# Side-chain substitutions in a nanobody directed at TusB

The target is TusB from *Buchnera aphidicola*, a small protein of a family involved in sulfur transfer to tRNA. The modelled site combines a largely hydrophobic helical face with a strand near the C-terminus and the neighbouring loops.

Target sequence: MLHTLMKSPFKTDISFFINMLKISDDFLALQDGVLIALNNNVFLNKITFSEAKLYAIKEDVYARGIHKNVSRKFILINYSQFVKLTLKNKKQIIW

Starting nanobody (VHH): ELQLVESGGGLVQAGGSLTVSCAASGFAYNNRWMGWSRQAPGKERELVAAIVLGRHIVYADTVKGRFTISRDNAKNTLYLQMNSLKPEDTAMYYCAALQILGPRPFAYMERYWGQGTQVTVSG

Co-folded model of the target and the binder:
Amino acid sequence: MLHTLMKSPFKTDISFFINMLKISDDFLALQDGVLIALNNNVFLNKITFSEAKLYAIKEDVYARGIHKNVSRKFILINYSQFVKLTLKNKKQIIW
Amino acid sequence: ELQLVESGGGLVQAGGSLTVSCAASGFAYNNRWMGWSRQAPGKERELVAAIVLGRHIVYADTVKGRFTISRDNAKNTLYLQMNSLKPEDTAMYYCAALQILGPRPFAYMERYWGQGTQVTVSG
Repeated sequence: MLHTLMKSPFKTDISFFINMLKISDDFLALQDGVLIALNNNVFLNKITFSEAKLYAIKEDVYARGIHKNVSRKFILINYSQFVKLTLKNKKQIIW
Repeated sequence: ELQLVESGGGLVQAGGSLTVSCAASGFAYNNRWMGWSRQAPGKERELVAAIVLGRHIVYADTVKGRFTISRDNAKNTLYLQMNSLKPEDTAMYYCAALQILGPRPFAYMERYWGQGTQVTVSG
């Protein structure tokens, strides 16, 4: 299953959704959601504990000027790779 | 009532052009993802082109510069203009879209495929 976050994790209650994340899942942060990938944020340990594959959209990271502060646990991908995740996973959960 | 109906496929000579279209009905207007994939006999379905978040256009490397994806929102129709066609482009072409299901805030999306339109490039 693909989990997607578009809204800032600091402006949305995502606690319920983080608990649903499993090792077999893919997680993608995009738009303001890329803020979850910042080093030393309150959600980082919990989301990485899931052992799900963690992705963030490179263009959205760069547009927000945070690329130097992104956790190494996140793989930066482009929109073509996002489409491939959508084709891989029939269902998506929107946080 | 959700329907994706592809049309415009047919037989065309190598080097020729063809436009396929996909009429969407029963879908809420969805700017998350619409696109084209194709499947040749004995091969896996592969991405051709997509419009993501209503504005980001992606193409497979094998079609870049030859194919153009576009959408007419007034007609709820997705297009794929294919130029400089090659025999390797022969495949069933499928339209795909996401539909939002369930009430917010717990909504999810499911990917839907059309039935496909055959494109055959000879020569």

All structures and binding effects here are model predictions, and experiments might show something different. Numbering is sequential along each chain and follows no antibody scheme. Residues belong to the nanobody unless identified as the target's.

At the start, W33 in CDR1 and framework residue L47 rest on target V83, while V52, H56 and V58 in CDR2 surround target Y79. CDR3 reaches target T86, L87 and Q92. Each variant is built on the current lead and compared with it.

## F106Y and R111V

Together, the CDR3 substitutions F106Y and R111V are predicted to boost binding greatly. F106 has no stable contact, whereas Y106 lies against target M20 and I93. Valine replaces the arginine's hydrogen bond to the backbone of target L87 with nonpolar packing on that leucine. Either change could account for the gain, and both pass into the current lead.

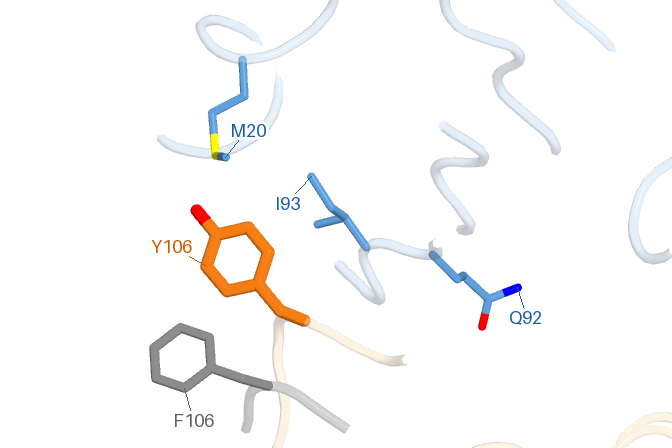
F106Y is shown with the old side chain gray, the new one orange, and target M20, Q92 and I93 blue. These views use one predicted model apiece and draw its polar contacts as dashes; the description keeps to bonds found in a majority of the models.

## V111Y

Computed binding goes down sharply with V111Y. Tyrosine still meets target L87, but nearby M109 loses its contact with target L2 and its backbone hydrogen bond to target K90. The ring may be too bulky to fit without displacing this part of CDR3.

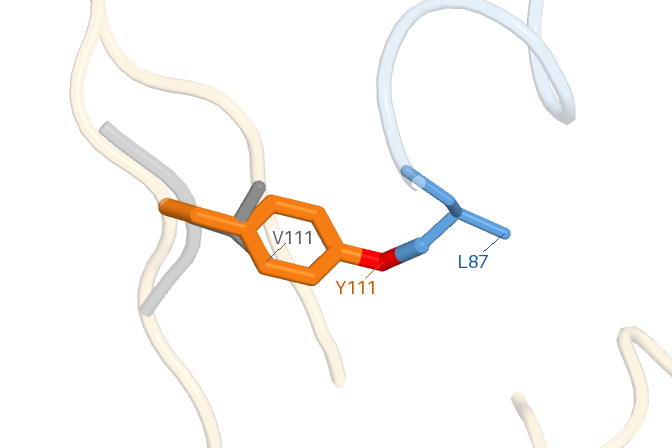
V111Y is shown beside target L87.

## L53Y

In CDR2, L53Y is predicted to impair binding. Leucine only grazes target L30, Y79 and F82, and tyrosine packs against them more fully, while R32 loses its hydrogen bond to target Q92. Added packing evidently does not ensure a gain, and leucine stays.

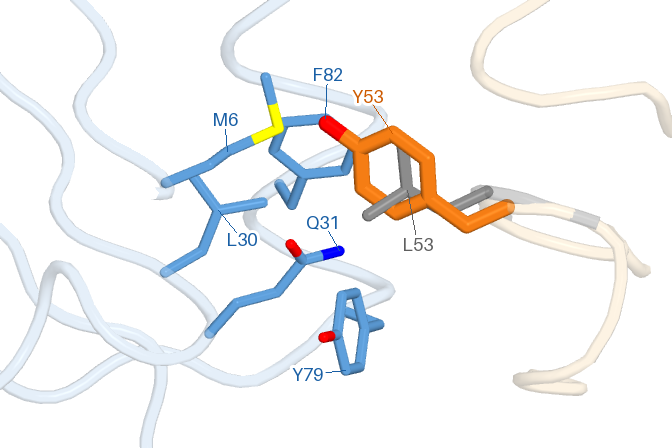
L53Y is shown among target M6, L30, Q31, Y79 and F82.

## P105E

The CDR3 substitution P105E is predicted to be damaging. Proline rests on target F17 and shares a backbone hydrogen bond with target I94. Glutamate keeps no lasting contact, and the nanobody shifts. A flexible, charged residue probably suits this nonpolar patch poorly.

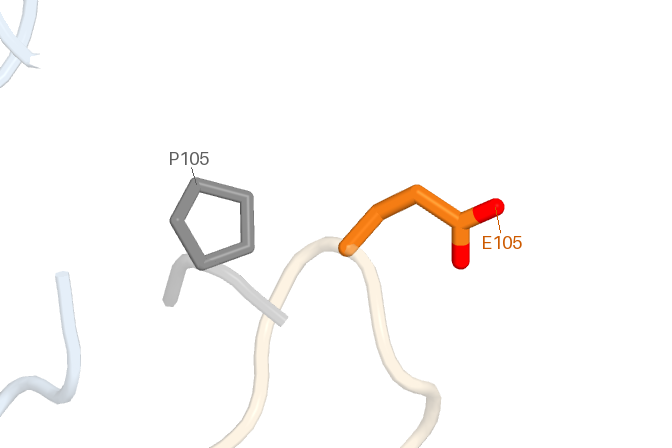
P105E is shown with no target residue near enough to draw.

## R104F

R104F, also in CDR3, is predicted to diminish binding. Phenylalanine keeps the contact with target I94 and removes a positive charge near target K7, but gives up a hydrogen bond to the backbone of target W95. That bond may be worth more than the relief from repulsion.

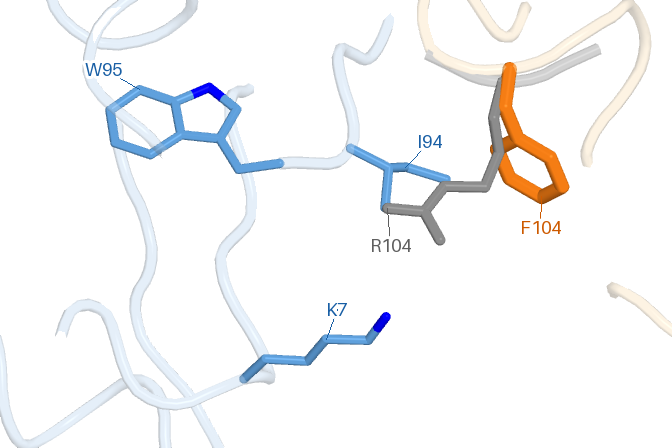
R104F appears with target K7, I94 and W95.

## W33L and V111L

Pairing W33L with V111L lowers computed binding. L33 retains contact with target V83 but cannot make the tryptophan's hydrogen bond to target T86. L111 extends to target K90, while P105 detaches from target F17 and I94. The cost cannot be assigned to either substitution alone.

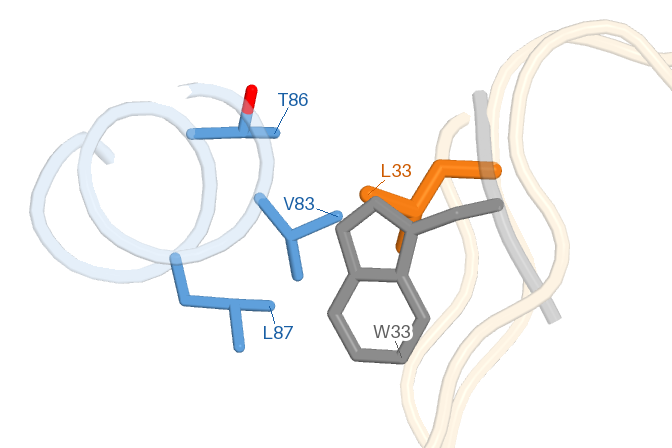
W33L is shown against target V83, T86 and L87.

## V52I and M109A

V52I with M109A is predicted to be tolerated, leaving binding about the same. In a shifted pose, the larger I52 adds contact with target V83. Alanine gives up much of the methionine's packing, and its backbone bonds to target Q92 instead of K90. Gains and losses may cancel, and the current lead is unchanged.

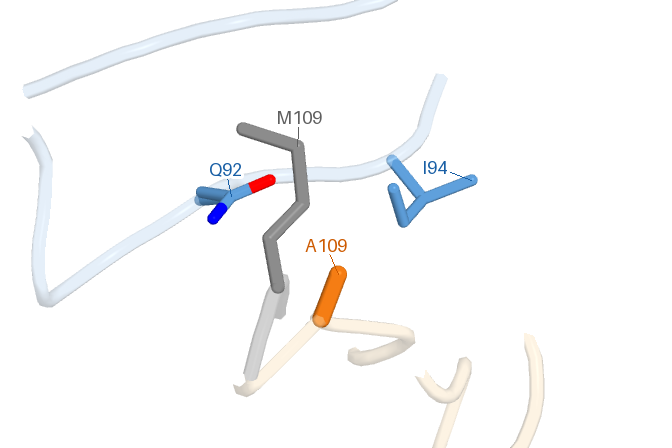
M109A is shown beside target Q92 and I94.

## R32H and W33F

Computed binding holds roughly level with the CDR1 pair R32H and W33F. The pose shifts, and histidine exchanges the arginine's contacts with target F82 and Q92 for packing on target I94. F33 loses the hydrogen bond to target T86 but still covers target V83 and L87, suggesting that a hydrophobic ring does much of the work. Neither substitution is kept.

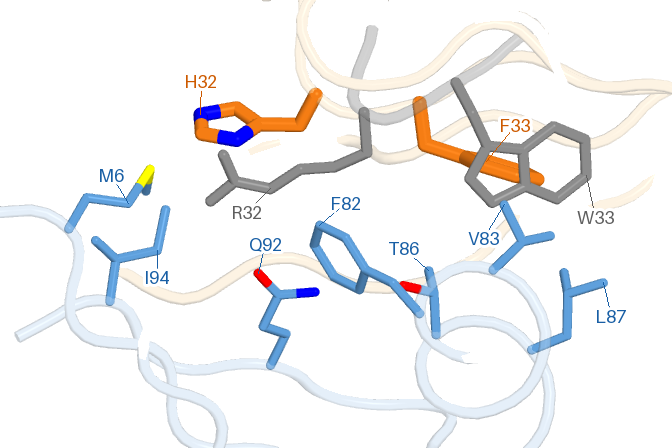
R32H and W33F appear with target M6, F82, V83, T86, L87, Q92 and I94.

## L98I and Y106G

Combining L98I and Y106G in CDR3 is predicted to impair binding. Position 98 stays on target T86. Glycine gains a backbone hydrogen bond to target I94 but forfeits packing on target M20 and I93, and both its neighbours lose backbone bonds to that strand. A more flexible loop could be responsible, although L98I may contribute.

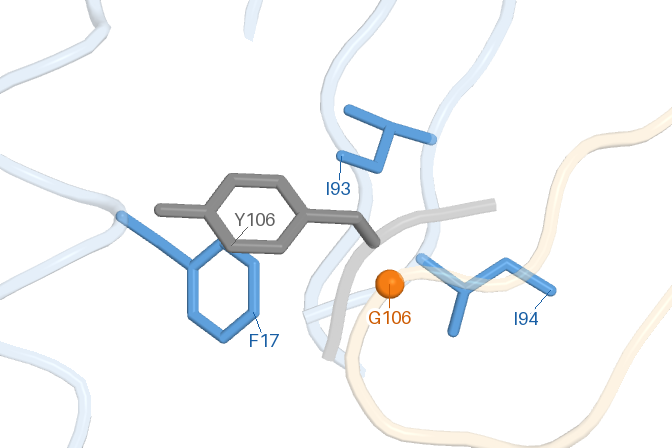
Y106G is shown near target F17, I93 and I94.

## I100F

I100F in CDR3 is predicted to be severely damaging. The ring packs on target I94, which isoleucine only brushes, but R104, Y106 and A107 all lose contacts with the same strand. The extra bulk plausibly crowds the rest of the loop.

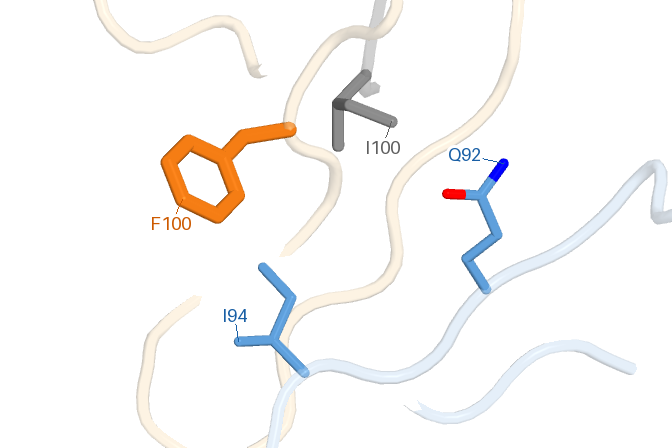
I100F is shown beside target Q92 and I94.

## Y108F

With Y108F, computed binding goes down. Lacking its hydroxyl, this CDR3 ring moves from target K91 to I93, while R104 and P105 lose interactions with target I94. The effect may therefore arise from a rearrangement of the loop.

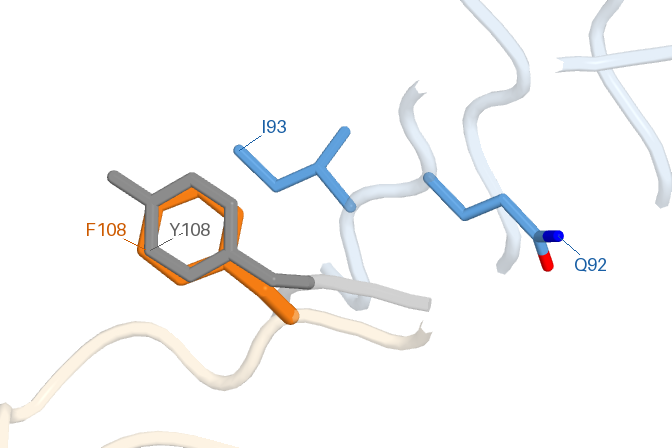
Y108F appears next to target Q92 and I93.

## Y106P and Y108P

The double substitution Y106P and Y108P is predicted to be advantageous. P106 keeps target M20 and exchanges target I93 for F17, whereas P108 leaves target K91 and only skims the strand. The nanobody shifts, bringing W33 onto target F82 and R104 away from the like charge of target K7.

Proline restricts the backbone, so the pair may hold CDR3 in a suitable shape. Hydrogen bonds from R32 to target Q92 and from H56 to target Y79 disappear, suggesting that neither is essential. This variant becomes the current lead.

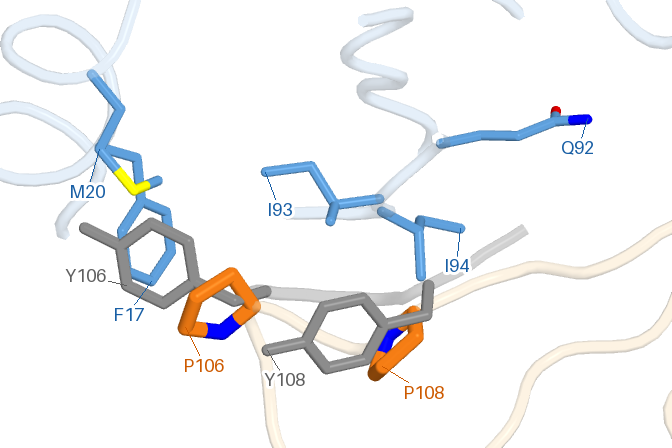
Y106P and Y108P are shown with target F17, M20, Q92, I93 and I94.

## H56A and L98I

H56A together with L98I is predicted to diminish binding greatly. The positions still touch target Y79 and T86, respectively, so their contacts do not explain so large a drop. Alanine may cover the tyrosine less well than a histidine ring, or the branching of isoleucine may fit poorly, as both variants containing it fare worse.

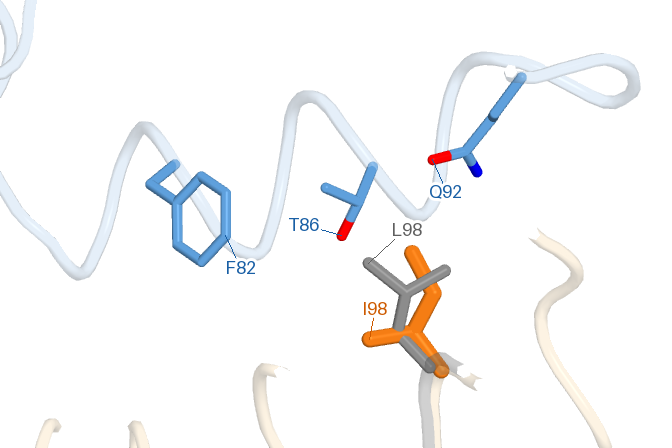
L98I is shown among target F82, T86 and Q92.

## W33H and V52L

Computed binding falls steeply when W33H accompanies V52L. The nanobody adopts a different pose: histidine leaves the tryptophan's patch at target F82, V83, T86 and L87 to bond with target Y79, while position 52 moves from target Y79 and F82 to V83. A smaller, more polar ring may anchor this helix poorly, though V52L could share the blame.

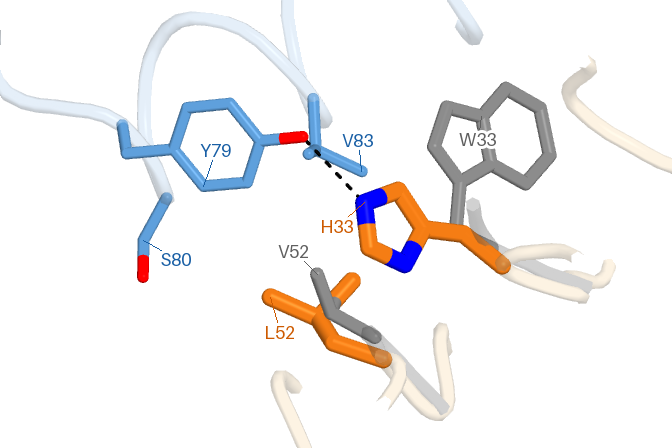
W33H and V52L appear with target Y79, S80 and V83.

## R32L

R32L in CDR1 is predicted to improve binding. In the proline-containing lead, arginine merely brushes target M6. Leucine settles on target I94, as does P105, and A50 meets target V83. An uncharged aliphatic side chain probably suits this hydrophobic surface better, and it joins the current lead.

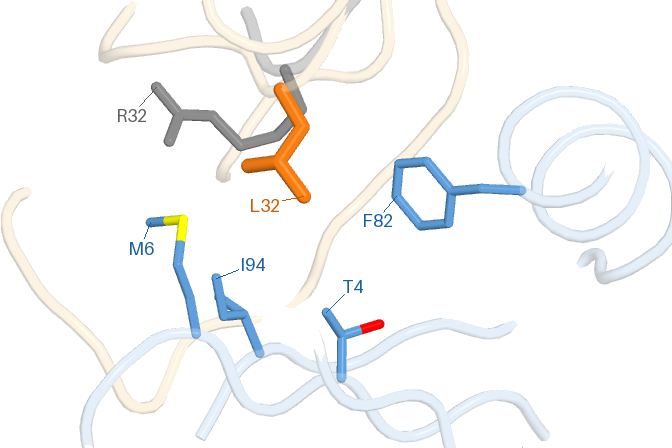
R32L is shown with target T4, M6, F82 and I94.

## V58W and M109I

Introducing V58W with M109I is predicted to be damaging. W58 keeps target S80 but loses target Y79. I109 preserves the backbone bond to target Q92 while trading target T4 for I93. L47 and A50 also lose helix contacts, perhaps because tryptophan crowds that face, but the two effects are not separated.

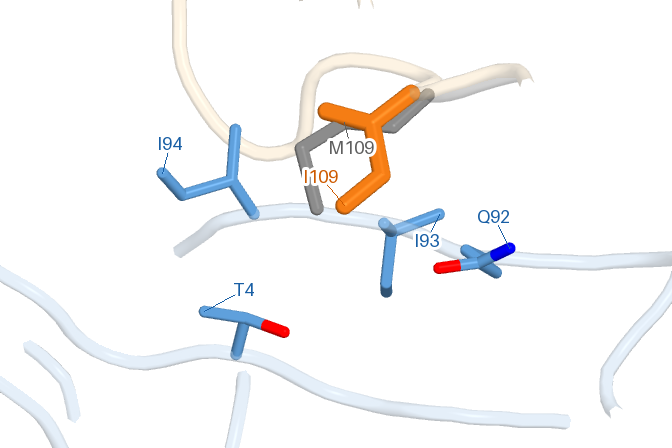
M109I is shown beside target T4, Q92, I93 and I94.

## What TusB asks of a binder

The best design of the series carries R32L, F106P, Y108P and R111V relative to the start, and its predicted binding is far better.

Final nanobody: ELQLVESGGGLVQAGGSLTVSCAASGFAYNNLWMGWSRQAPGKERELVAAIVLGRHIVYADTVKGRFTISRDNAKNTLYLQMNSLKPEDTAMYYCAALQILGPRPPAPMEVYWGQGTQVTVSG

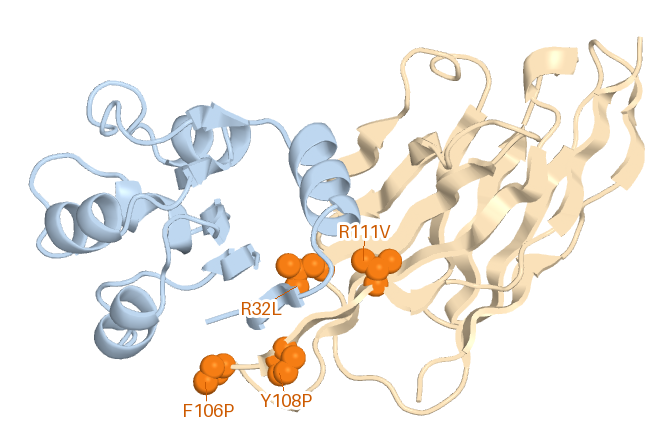
The final complex is shown with the target pale blue, the nanobody pale orange, and side chains that differ from the start as orange spheres.

On the target helix from Y79 to L87, the predictions favor close hydrophobic coverage. Tryptophan at position 33 spans target V83 and L87 and bonds to target T86, with phenylalanine tolerated alongside R32H. V52, L53, H56 and V58 enclose target Y79, L98 rests on target T86, and a compact valine at 111 meets target L87.

Along the target strand from Q92 to I94, they favor backbone pairing flanked by nonpolar side chains. A107 and M109 supply the hydrogen bonds, while L32, I100 and P105 gather around target I94. Prolines at 106 and 108 are favored as a pair, with P106 lying on target F17 and W95.

The predictions argue against aromatic bulk at 53 and especially at 100 and 111, as well as glutamate at 105 and phenylalanine at 104 or 108. Leucine or histidine at 33, alanine at 56, tryptophan at 58, isoleucine at 98 and glycine at 106 also warrant caution, although each appears only in combination.